The target, a UBC core domain-containing protein from Flavobacterium: MNESRLIFETAILKRYFANRFLFSEVDGEEVLLVGVKSQSGKIYQIKIELSEMYPIEMPNAFIVYPKGLKNFKGKRLPEFSHQMHILENNSKGVQICHFLPGNWNPNQSLYKVILKIKVWIEAYEGHLKNGKPINDYLQC

The starting design, a minibinder of 65 residues: MKKTIEELFKELYKKNGFKDKKFDYPFISLEHILKILENDINDGLRITDEMKKYLKKIIKKKKKK

Here is the predicted structure of the unmutated complex.
């Protein structure tokens, strides 16, 4: 991400989160870290991976805490699921589908990506209550 | 991973003057989310009527508190 874009993203994030976010680097990859509280009061820690081509390329969104997220039956979430909008689940975290890749455009903000992740979290907590797949809440 | 995610979140807490008390996580209201996402038809991943109904139910329940 170039410096001009970083200034833009930082200004938006400061407006909504003050200083409660962190840009950093993990294993040579630029990341944005933010923690959010769900409506039930549970804490989720989010990692957004930014490729060298961001904002041209869509960022990758991970939930990195809590670890070992389970479905409504108490089974570990799958490594991949269209029904649960999961692209990956491994030691890197749970990678969620926050945006349809074909509709991504550079005018999106990291703040909007965080809002989409928050929506997935709320749908996930809905799934825990009633067993409905996340796909009942979010559709491509 | 050479730097741990845990270490990085500790840096985030320090940056905000976090003490022994729990970190004050940012608030993102469901009302705000609904306003933004109901009007954003171009993102290719839309919230369904079921999601809108669910979120509005949570909002109504929260306001009774």
């Amino acid at each position: 991400m170039n410096e001009s874009r970083l200034i833009f993203e930082t200004a938006i994030l400061k407006r909504y989160f003050a200083n409660r976010f962190l840009f950093s680097e993990v294993d040579g990859e630029e990341v944005l870290l933010v923690g959010v509280k769900s409506q039930s009061g549970k804490i989720y820690q989010i990692k957004i991976e930014l490729s060298e081509m961001y904002p041209i390329e869509m960022p990758n969104a991970f939930i990195v805490y809590p670890k070992g997220l389970k479905n409504f039956k108490g089974k570990r979430l799958p490594e991949f699921s269209h029904q649960m909008h999961i692209l990956e689940n491994n030691s890197k975290g749970v990678q969620i589908c926050h945006f349809l890749p074909g509709n991504w455009n550079p005018n999106q903000s990291l703040y909007k990506v965080i809002l989409k992740i928050k929506v997935w979290i709320e749908a996930y907590e809905g799934h825990l209550k009633n067993g409905k797949p996340i796909n009942d809440y979010l559709q491509c | 991973m050479k730097k741990t995610i845990e270490e990085l979140f500790k840096e985030l807490y320090k940056k905000n003057g976090f003490k022994d008390k729990k970190f004050d996580y940012p608030f993102i209201s469901l009302e705000h989310i609904l306003k933004i996402l109901e009007n954003d038809i171009n993102d290719g991943l839309r919230i369904t009527d079921e999601m809108k109904k669910y979120l509005k139910k949570i909002i109504k329940k929260k306001k009774k508190k």

The site had two main parts. The binder's first helix lay across the target's strands, around L22, L33 and Q45, and the following loop ran past target F17 and R20. The second and third helices, with the loop between them, covered a mostly helical surface that included target L115, K116, V119, E122 and Y137. All structures and outcomes here were predicted by computer, and none was tested experimentally. Each variant was made from the running best, initially the starting design, and mutations always refer to the binder.

The first variant, P26V with L30N, was predicted to leave binding about the same. In the first loop, V26 kept proline's contacts with target F17 and R20, added V34 and V36, and formed backbone hydrogen bonds with G35 and K37. Unlike proline, valine has a backbone NH to offer a strand. In the second helix, N30 traded packing against target Q39 and E122 for a hydrogen bond to Q39, possibly offsetting that gain. Neither mutation was kept.

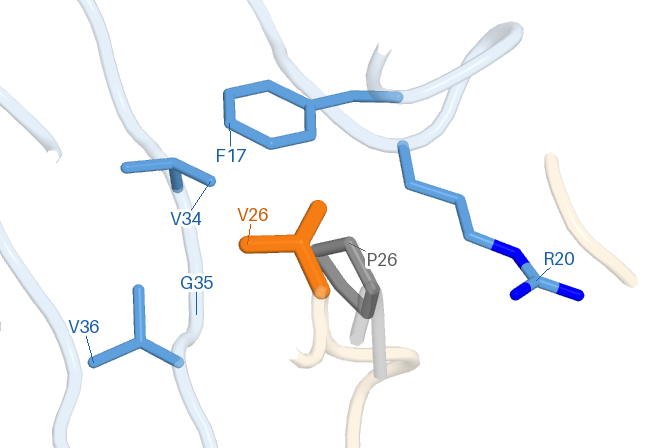
P26V near target F17, R20 and V34 to V36, with the old side chain gray, the new one orange and target residues blue. These views use one predicted model apiece and draw its polar contacts as dashes; a bond that most other predictions lack is treated as absent in the text.

Pairing F9M with L45F was predicted to diminish binding. F9 had rested on target L33, V34 and Q45, while L45, in the second loop, had nestled among H98, F99 and the target's C-terminal residues. The variant could not be placed reliably, so there were no new contacts to show which change mattered.

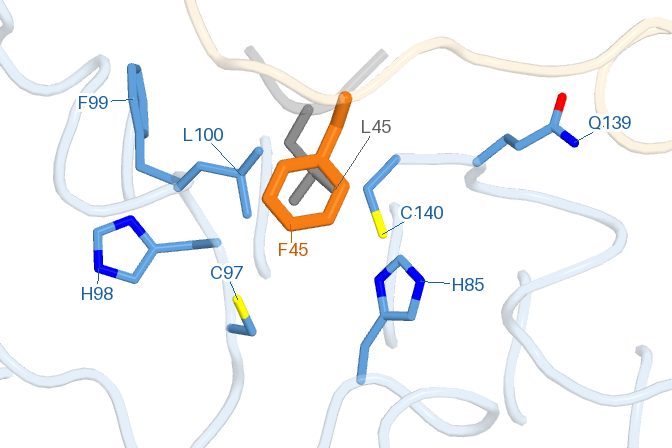
L45F among target H85, H98, F99, Q139 and C140.

Predicted binding also diminished with L12F and D40Y. L12 had fitted against target R20, F21 and L22, and D40 had made a salt bridge with target K112. A ring may have crowded the first site, and tyrosine removed the charge at the second, but the binder's position was too uncertain to check either idea.

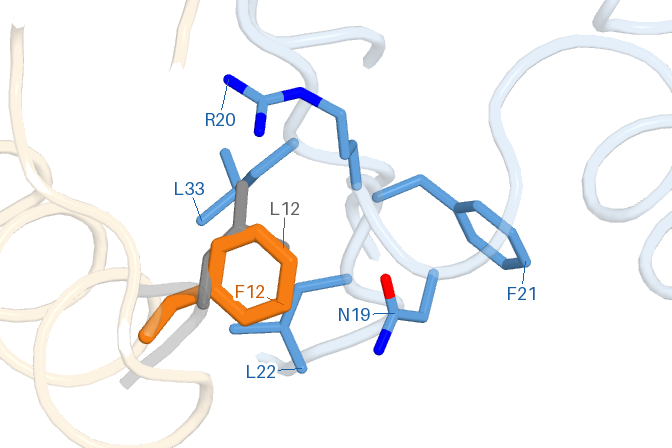
L12F beside target R20, F21, L22 and L33.

I5V, L8Y and F9H, all in the first helix, were together predicted to diminish binding. The original residues had formed a hydrophobic face over target L22, L33, V34 and V64. No dependable complex emerged, plausibly because that face had become differently shaped and more polar.

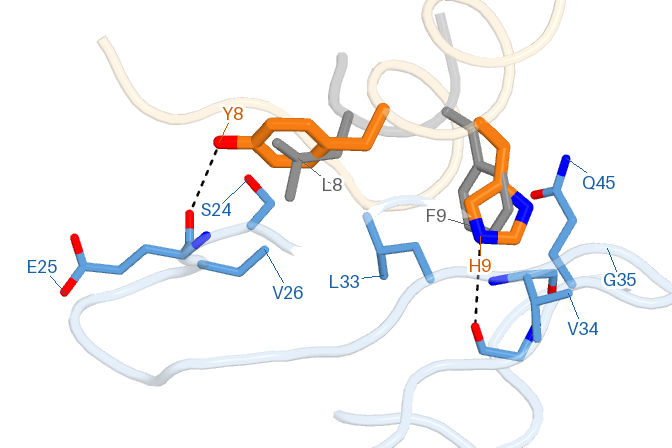
F9H and L8Y facing target S24, V26, L33, V34 and Q45.

With D40S and I47F, binding was again predicted to diminish. Serine could not reproduce the salt bridge to target K112, and phenylalanine added bulk where I47 had met target L138. The binding arrangement was unresolved, leaving either explanation open.

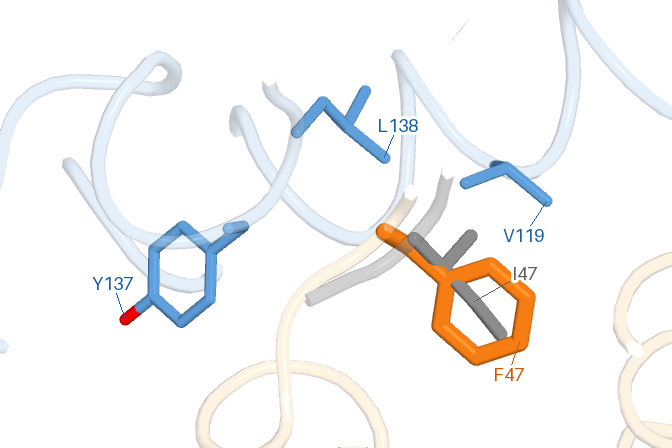
I47F near target V119, Y137 and L138.

The combination of E11I, L45F and K62R made little difference to predicted binding. Position 11 stayed off the interface, and position 62 only grazed target Q39. F45 retained target H98, L138 and the hydrogen bond to K116, while exchanging F99, Q139 and C140 for H85. This tolerance of phenylalanine suggested that F9M had been the more harmful half of the earlier pair.

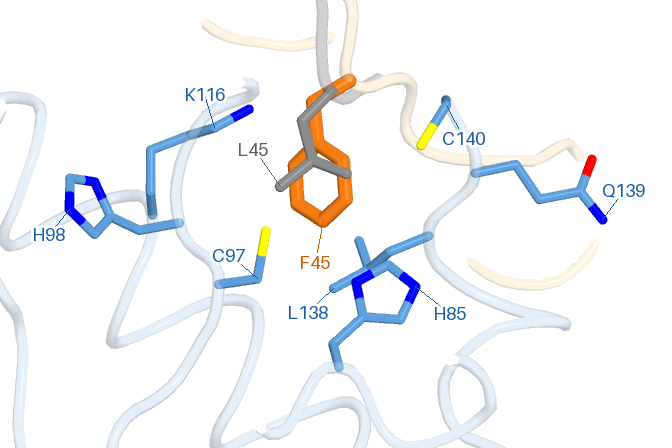
L45F with target H85, H98, K116 and L138.

D24N, G44A and L55F likewise produced no clear change in predicted binding. A44 reached target L100 and N103, and F55 settled on target V119 and E122. Against this, the salt bridge from position 24 to target R20 gave way to a backbone hydrogen bond, and binder L45 and I47 slipped off target L138.

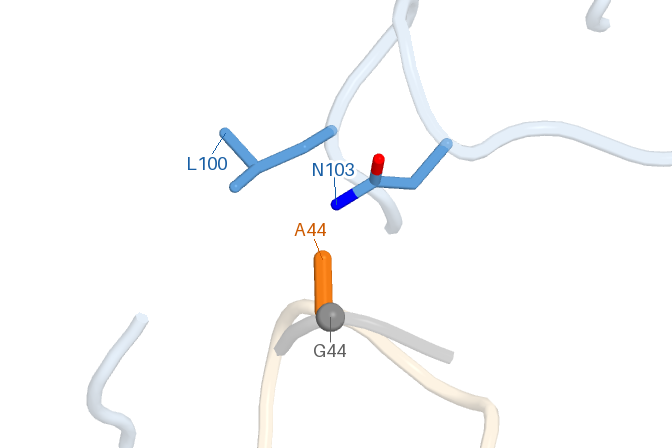
G44A beside target L100 and N103.

For M1H, Y25W and R46Q, the prediction was essentially unchanged binding, so the starting design remained the running best. W25 kept target G35 and I43 but shifted from V36 and K37 to R20 and V34. Q46 preserved the backbone pairing with target Q139, which needs no particular side chain, and position 1 made no lasting contact in either form.

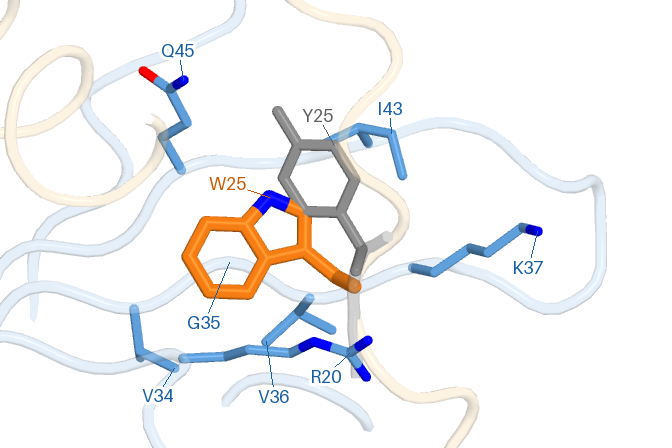
Y25W among target R20, V34 to K37 and I43.

P26V returned alongside Y54R, and the pair was predicted to boost binding. V26 again added packing against target V34 and a backbone hydrogen bond with G35. In the third helix, R54 kept tyrosine's contacts with target G126 and Y137 and added a salt bridge and hydrogen bond to E122, despite the like charge of K129 nearby. Arginine probably suited this spot because its long stem can pack while its tip pairs with an acid. Neither mutation was tested alone, and both entered the new running best.

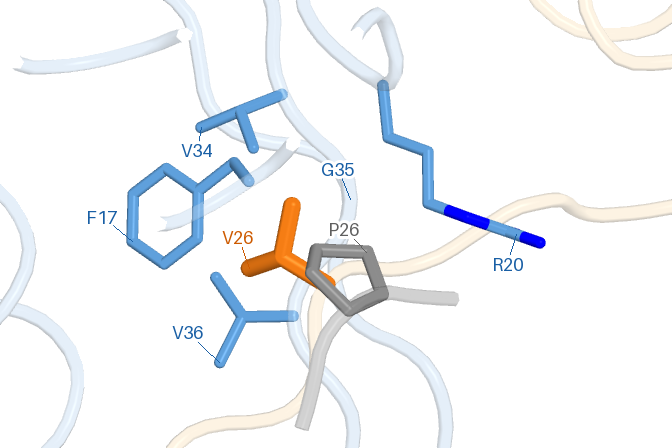
P26V against target F17, R20, V34, G35 and V36.

Two alanine mutations, E6A and G44A, were predicted to diminish binding severely, and the complex could no longer be modelled with confidence. E6 had formed a salt bridge with target K67, whereas G44 had only skimmed the surface near target L100 and N103. Since G44A had been tolerated before, the lost charge was the likelier cause, although that earlier variant differed at other positions.

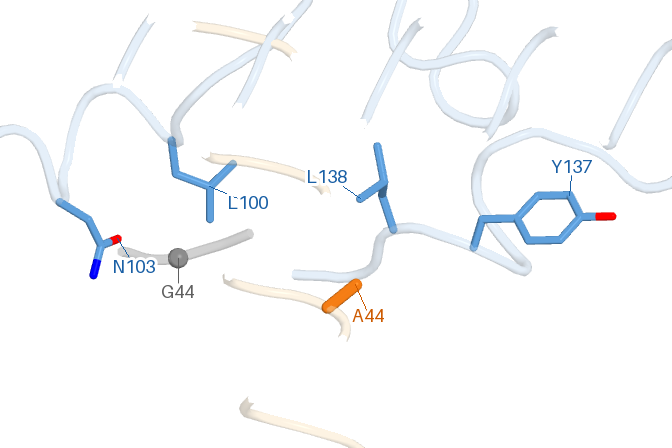
G44A near target L100, N103, Y137 and L138, with the variant superimposed on the earlier design's pose.

Next came I36K and I41E, which were predicted to boost binding and were carried forward. K36 still leaned on target L115, as lysine's hydrocarbon stem allows, and position 41 made no stable contact before or after. Elsewhere, the gains included a salt bridge from binder K2 to target D27, while binder R54 lost its bridge to target E122. These contacts did not clearly explain the result.

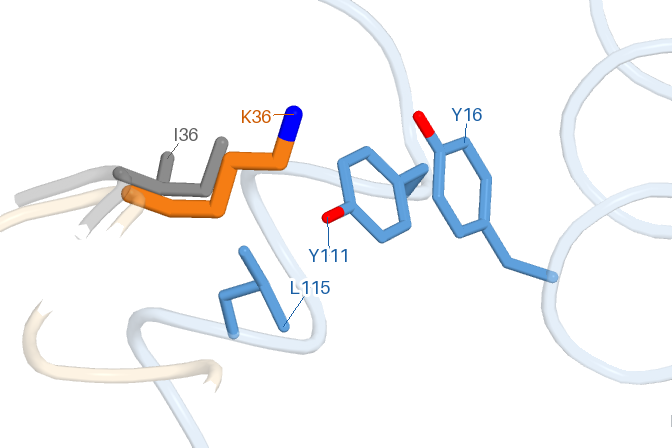
I36K near target Y16, Y111 and L115.

Predicted binding held steady with K19E and K65Q. Neither position engaged the target with its old or new side chain, which may be why changing the charge mattered little. The running best stayed as it was.

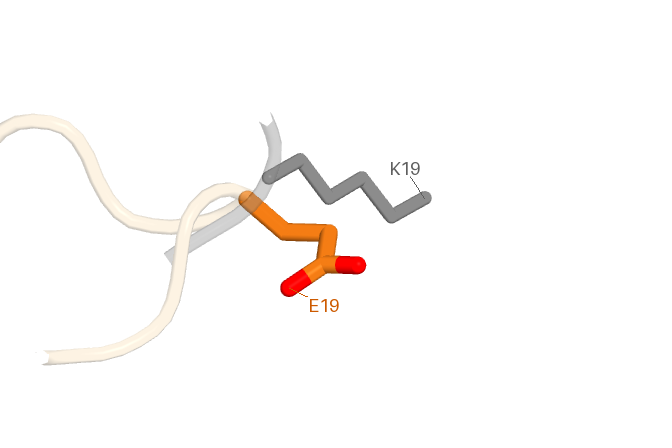
K19E, with the old binder superimposed on the new pose and no target residue close enough to draw.

F23Y with D43E was also predicted to have little effect on binding and was not kept. Y23 gave up phenylalanine's packing against target I43, Q45 and Y65, and E43 stayed on target F99 but lost the salt bridge to K112. New contacts, including a backbone hydrogen bond between binder L45 and target H98, may have compensated.

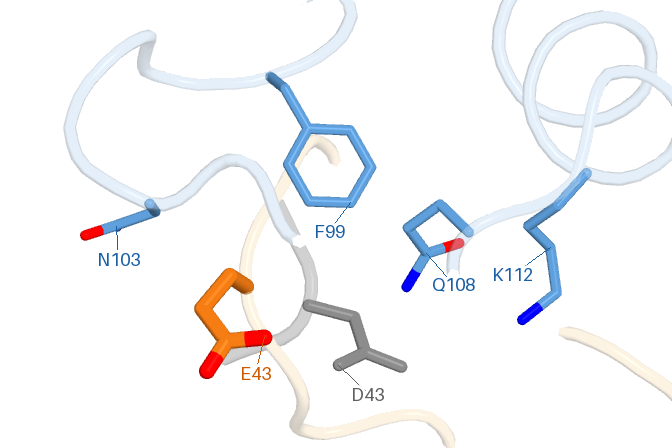
D43E among target F99, N103, Q108 and K112.

The loop mutations D24V, N42L and L45I were predicted to boost binding greatly. N42 had scarcely reached target N103, but L42 lay against K112, L115 and K116. I45 kept target H98 and L138 and packed against K116 and V119, giving up C140 and its hydrogen bond to K116. V24 stayed on target R20 without the salt bridge, and binder D43 gained a hydrogen bond to target N105. Covering the target helix, lysine stems included, with aliphatic side chains was a plausible reason, though the three effects could not be separated. This variant became the running best.

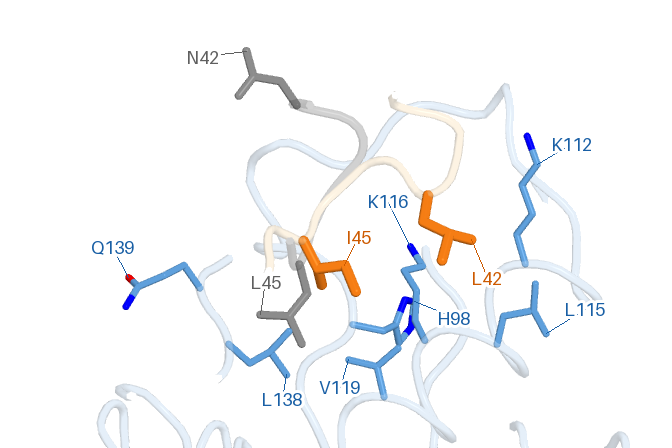
L45I and N42L with target H98, K112, L115, K116, V119 and L138.

Adding H32Y and L42V was predicted to diminish binding. Y32 replaced a hydrogen bond to target Y111 with packing against Y111 and L115. V42 lost all of leucine's packing and made only a backbone hydrogen bond to target N103, while binder E41 and D43 lost hydrogen bonds to target K112 and N105, respectively. Valine may have been too short to hold the loop in place, although H32Y could also have contributed.

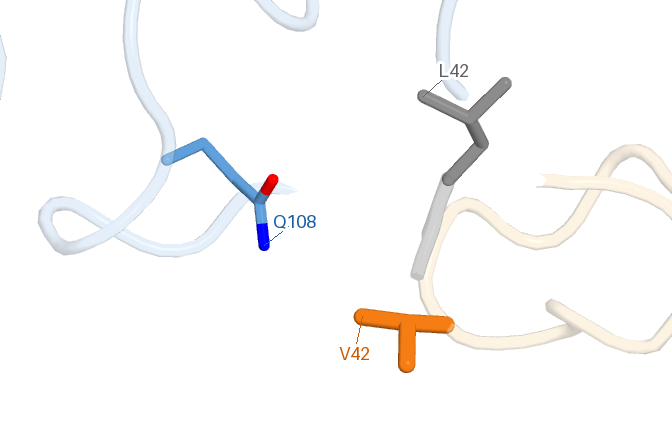
L42V near target Q108, with the old binder superimposed on the new pose.

A variant carrying L30N and D43S diminished predicted binding as well. Position 30 remained at the fringe of the interface. S43 kept aspartate's contacts with target F99, Q108 and K116 but not its hydrogen bond to N105. Binder I33 and K36 also came away from target L115, suggesting a looser fit along the second helix.

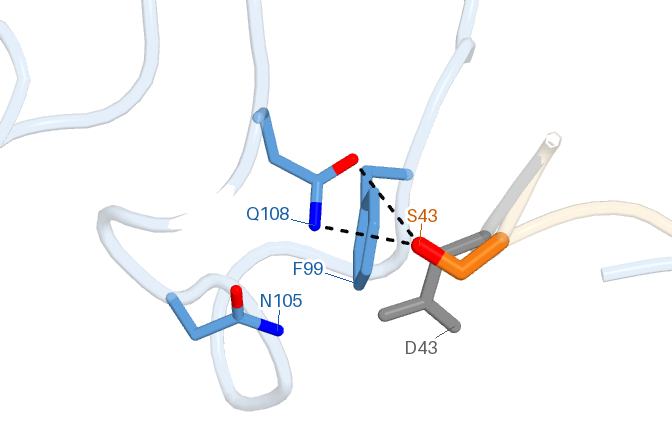
D43S beside target F99, N105 and Q108.

Back in the first helix, E11H, L12V and K15E were predicted to diminish binding. H11 picked up target L22, but the smaller V12 no longer reached F21. E15 lost both lysine's packing against target N19 and its hydrogen bond to the F21 backbone. Lysine can donate to a backbone carbonyl and a charged glutamate cannot, which may account for part of the loss.

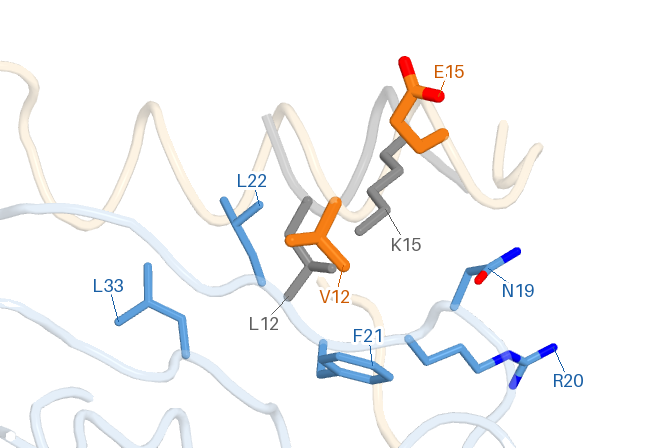
L12V and K15E along target N19 to L22, with L33 nearby.

When L30N was combined with I58L, the prediction was diminished binding. Locally, N30 gained a hydrogen bond to target K118, and L58 stayed on target Q39 while adding a backbone hydrogen bond to it. The cost may have lain farther away, where binder I33, D43 and I45 lost contact with target L115, N105 and H98, respectively.

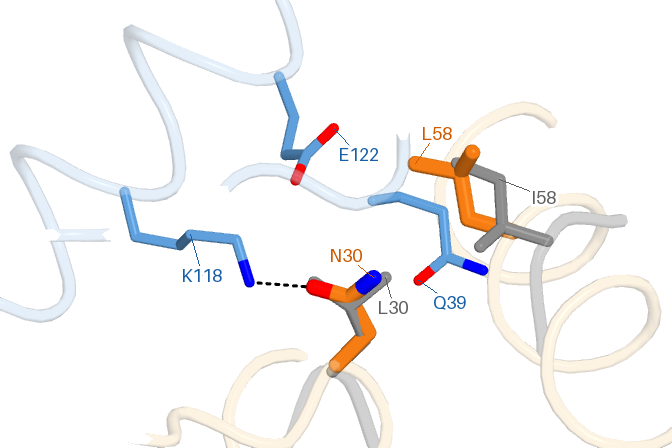
L30N and I58L near target Q39, K118 and E122.

D43K together with I47S was predicted to diminish binding. K43 retained target F99 and the backbone bond to K116 but lost the hydrogen bonds to N105 and Q108, and it brought positive charge toward a lysine-rich surface. S47 lost a glancing contact with target V119. Binder L42 also left target K112, and the salt bridge from binder E6 to target K67 disappeared, so the cause may have been spread across the interface.

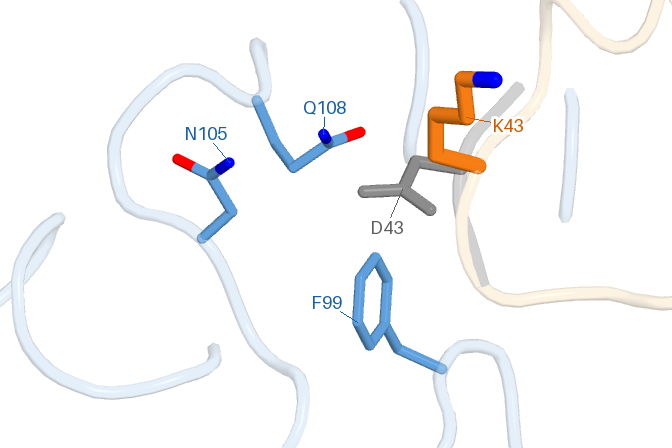
D43K beside target F99, N105 and Q108.

The overall best design therefore carried D24V, P26V, I36K, I41E, N42L, L45I and Y54R. Together these were predicted to boost binding greatly over the start, with a confidently modelled interface.

Its sequence: MKKTIEELFKELYKKNGFKDKKFVYVFISLEHILKKLENDELDGIRITDEMKKRLKKIIKKKKKK

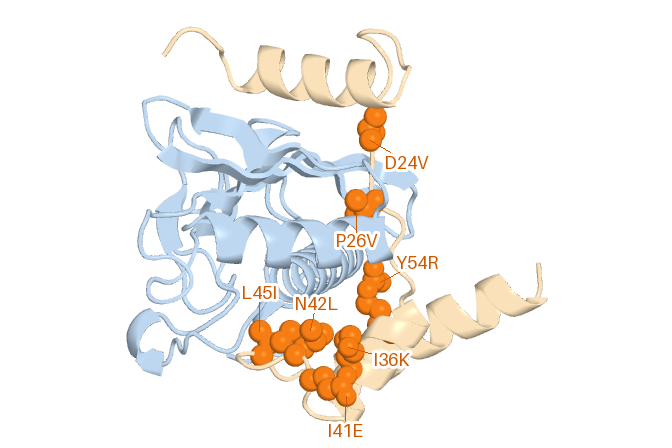
The whole final complex, with the target pale blue, the binder pale orange and side chains that differ from the start as orange spheres.

On the target's strands, the predictions favored a hydrophobic helix face made of binder I5, L8, F9 and L12. Polar partners bordered it: an acid at binder position 6 for target K67, and hydrogen-bonding side chains at 13, 15 and 16 for target Q45, F21 and N19. In the first loop, they favored an aromatic residue at 25 and valine at 26, which could both pack and pair its backbone with target G35.

On the helical surface, the predictions favored aliphatic side chains at binder positions 33, 42 and 45, covering target K112, L115, K116 and V119, with aspartate at 43 to meet target N105 and Q108. Binder T48, M51 and R54 held the region around target Y137, and R54 again bridged to target E122 in the best design.

The changes to avoid were less certain, because mutations always came in groups. The predictions argued against reshaping the first helix's hydrophobic face, removing the charge at binder position 6, reversing it at 15, shortening L42, or putting serine or lysine at 43. Neither L30N nor a replacement for D40 ever appeared in an improved variant. New hydrogen bonds were no guarantee of better predicted binding, especially when binder I33 lost its packing against target L115 and the second loop let go of target N105.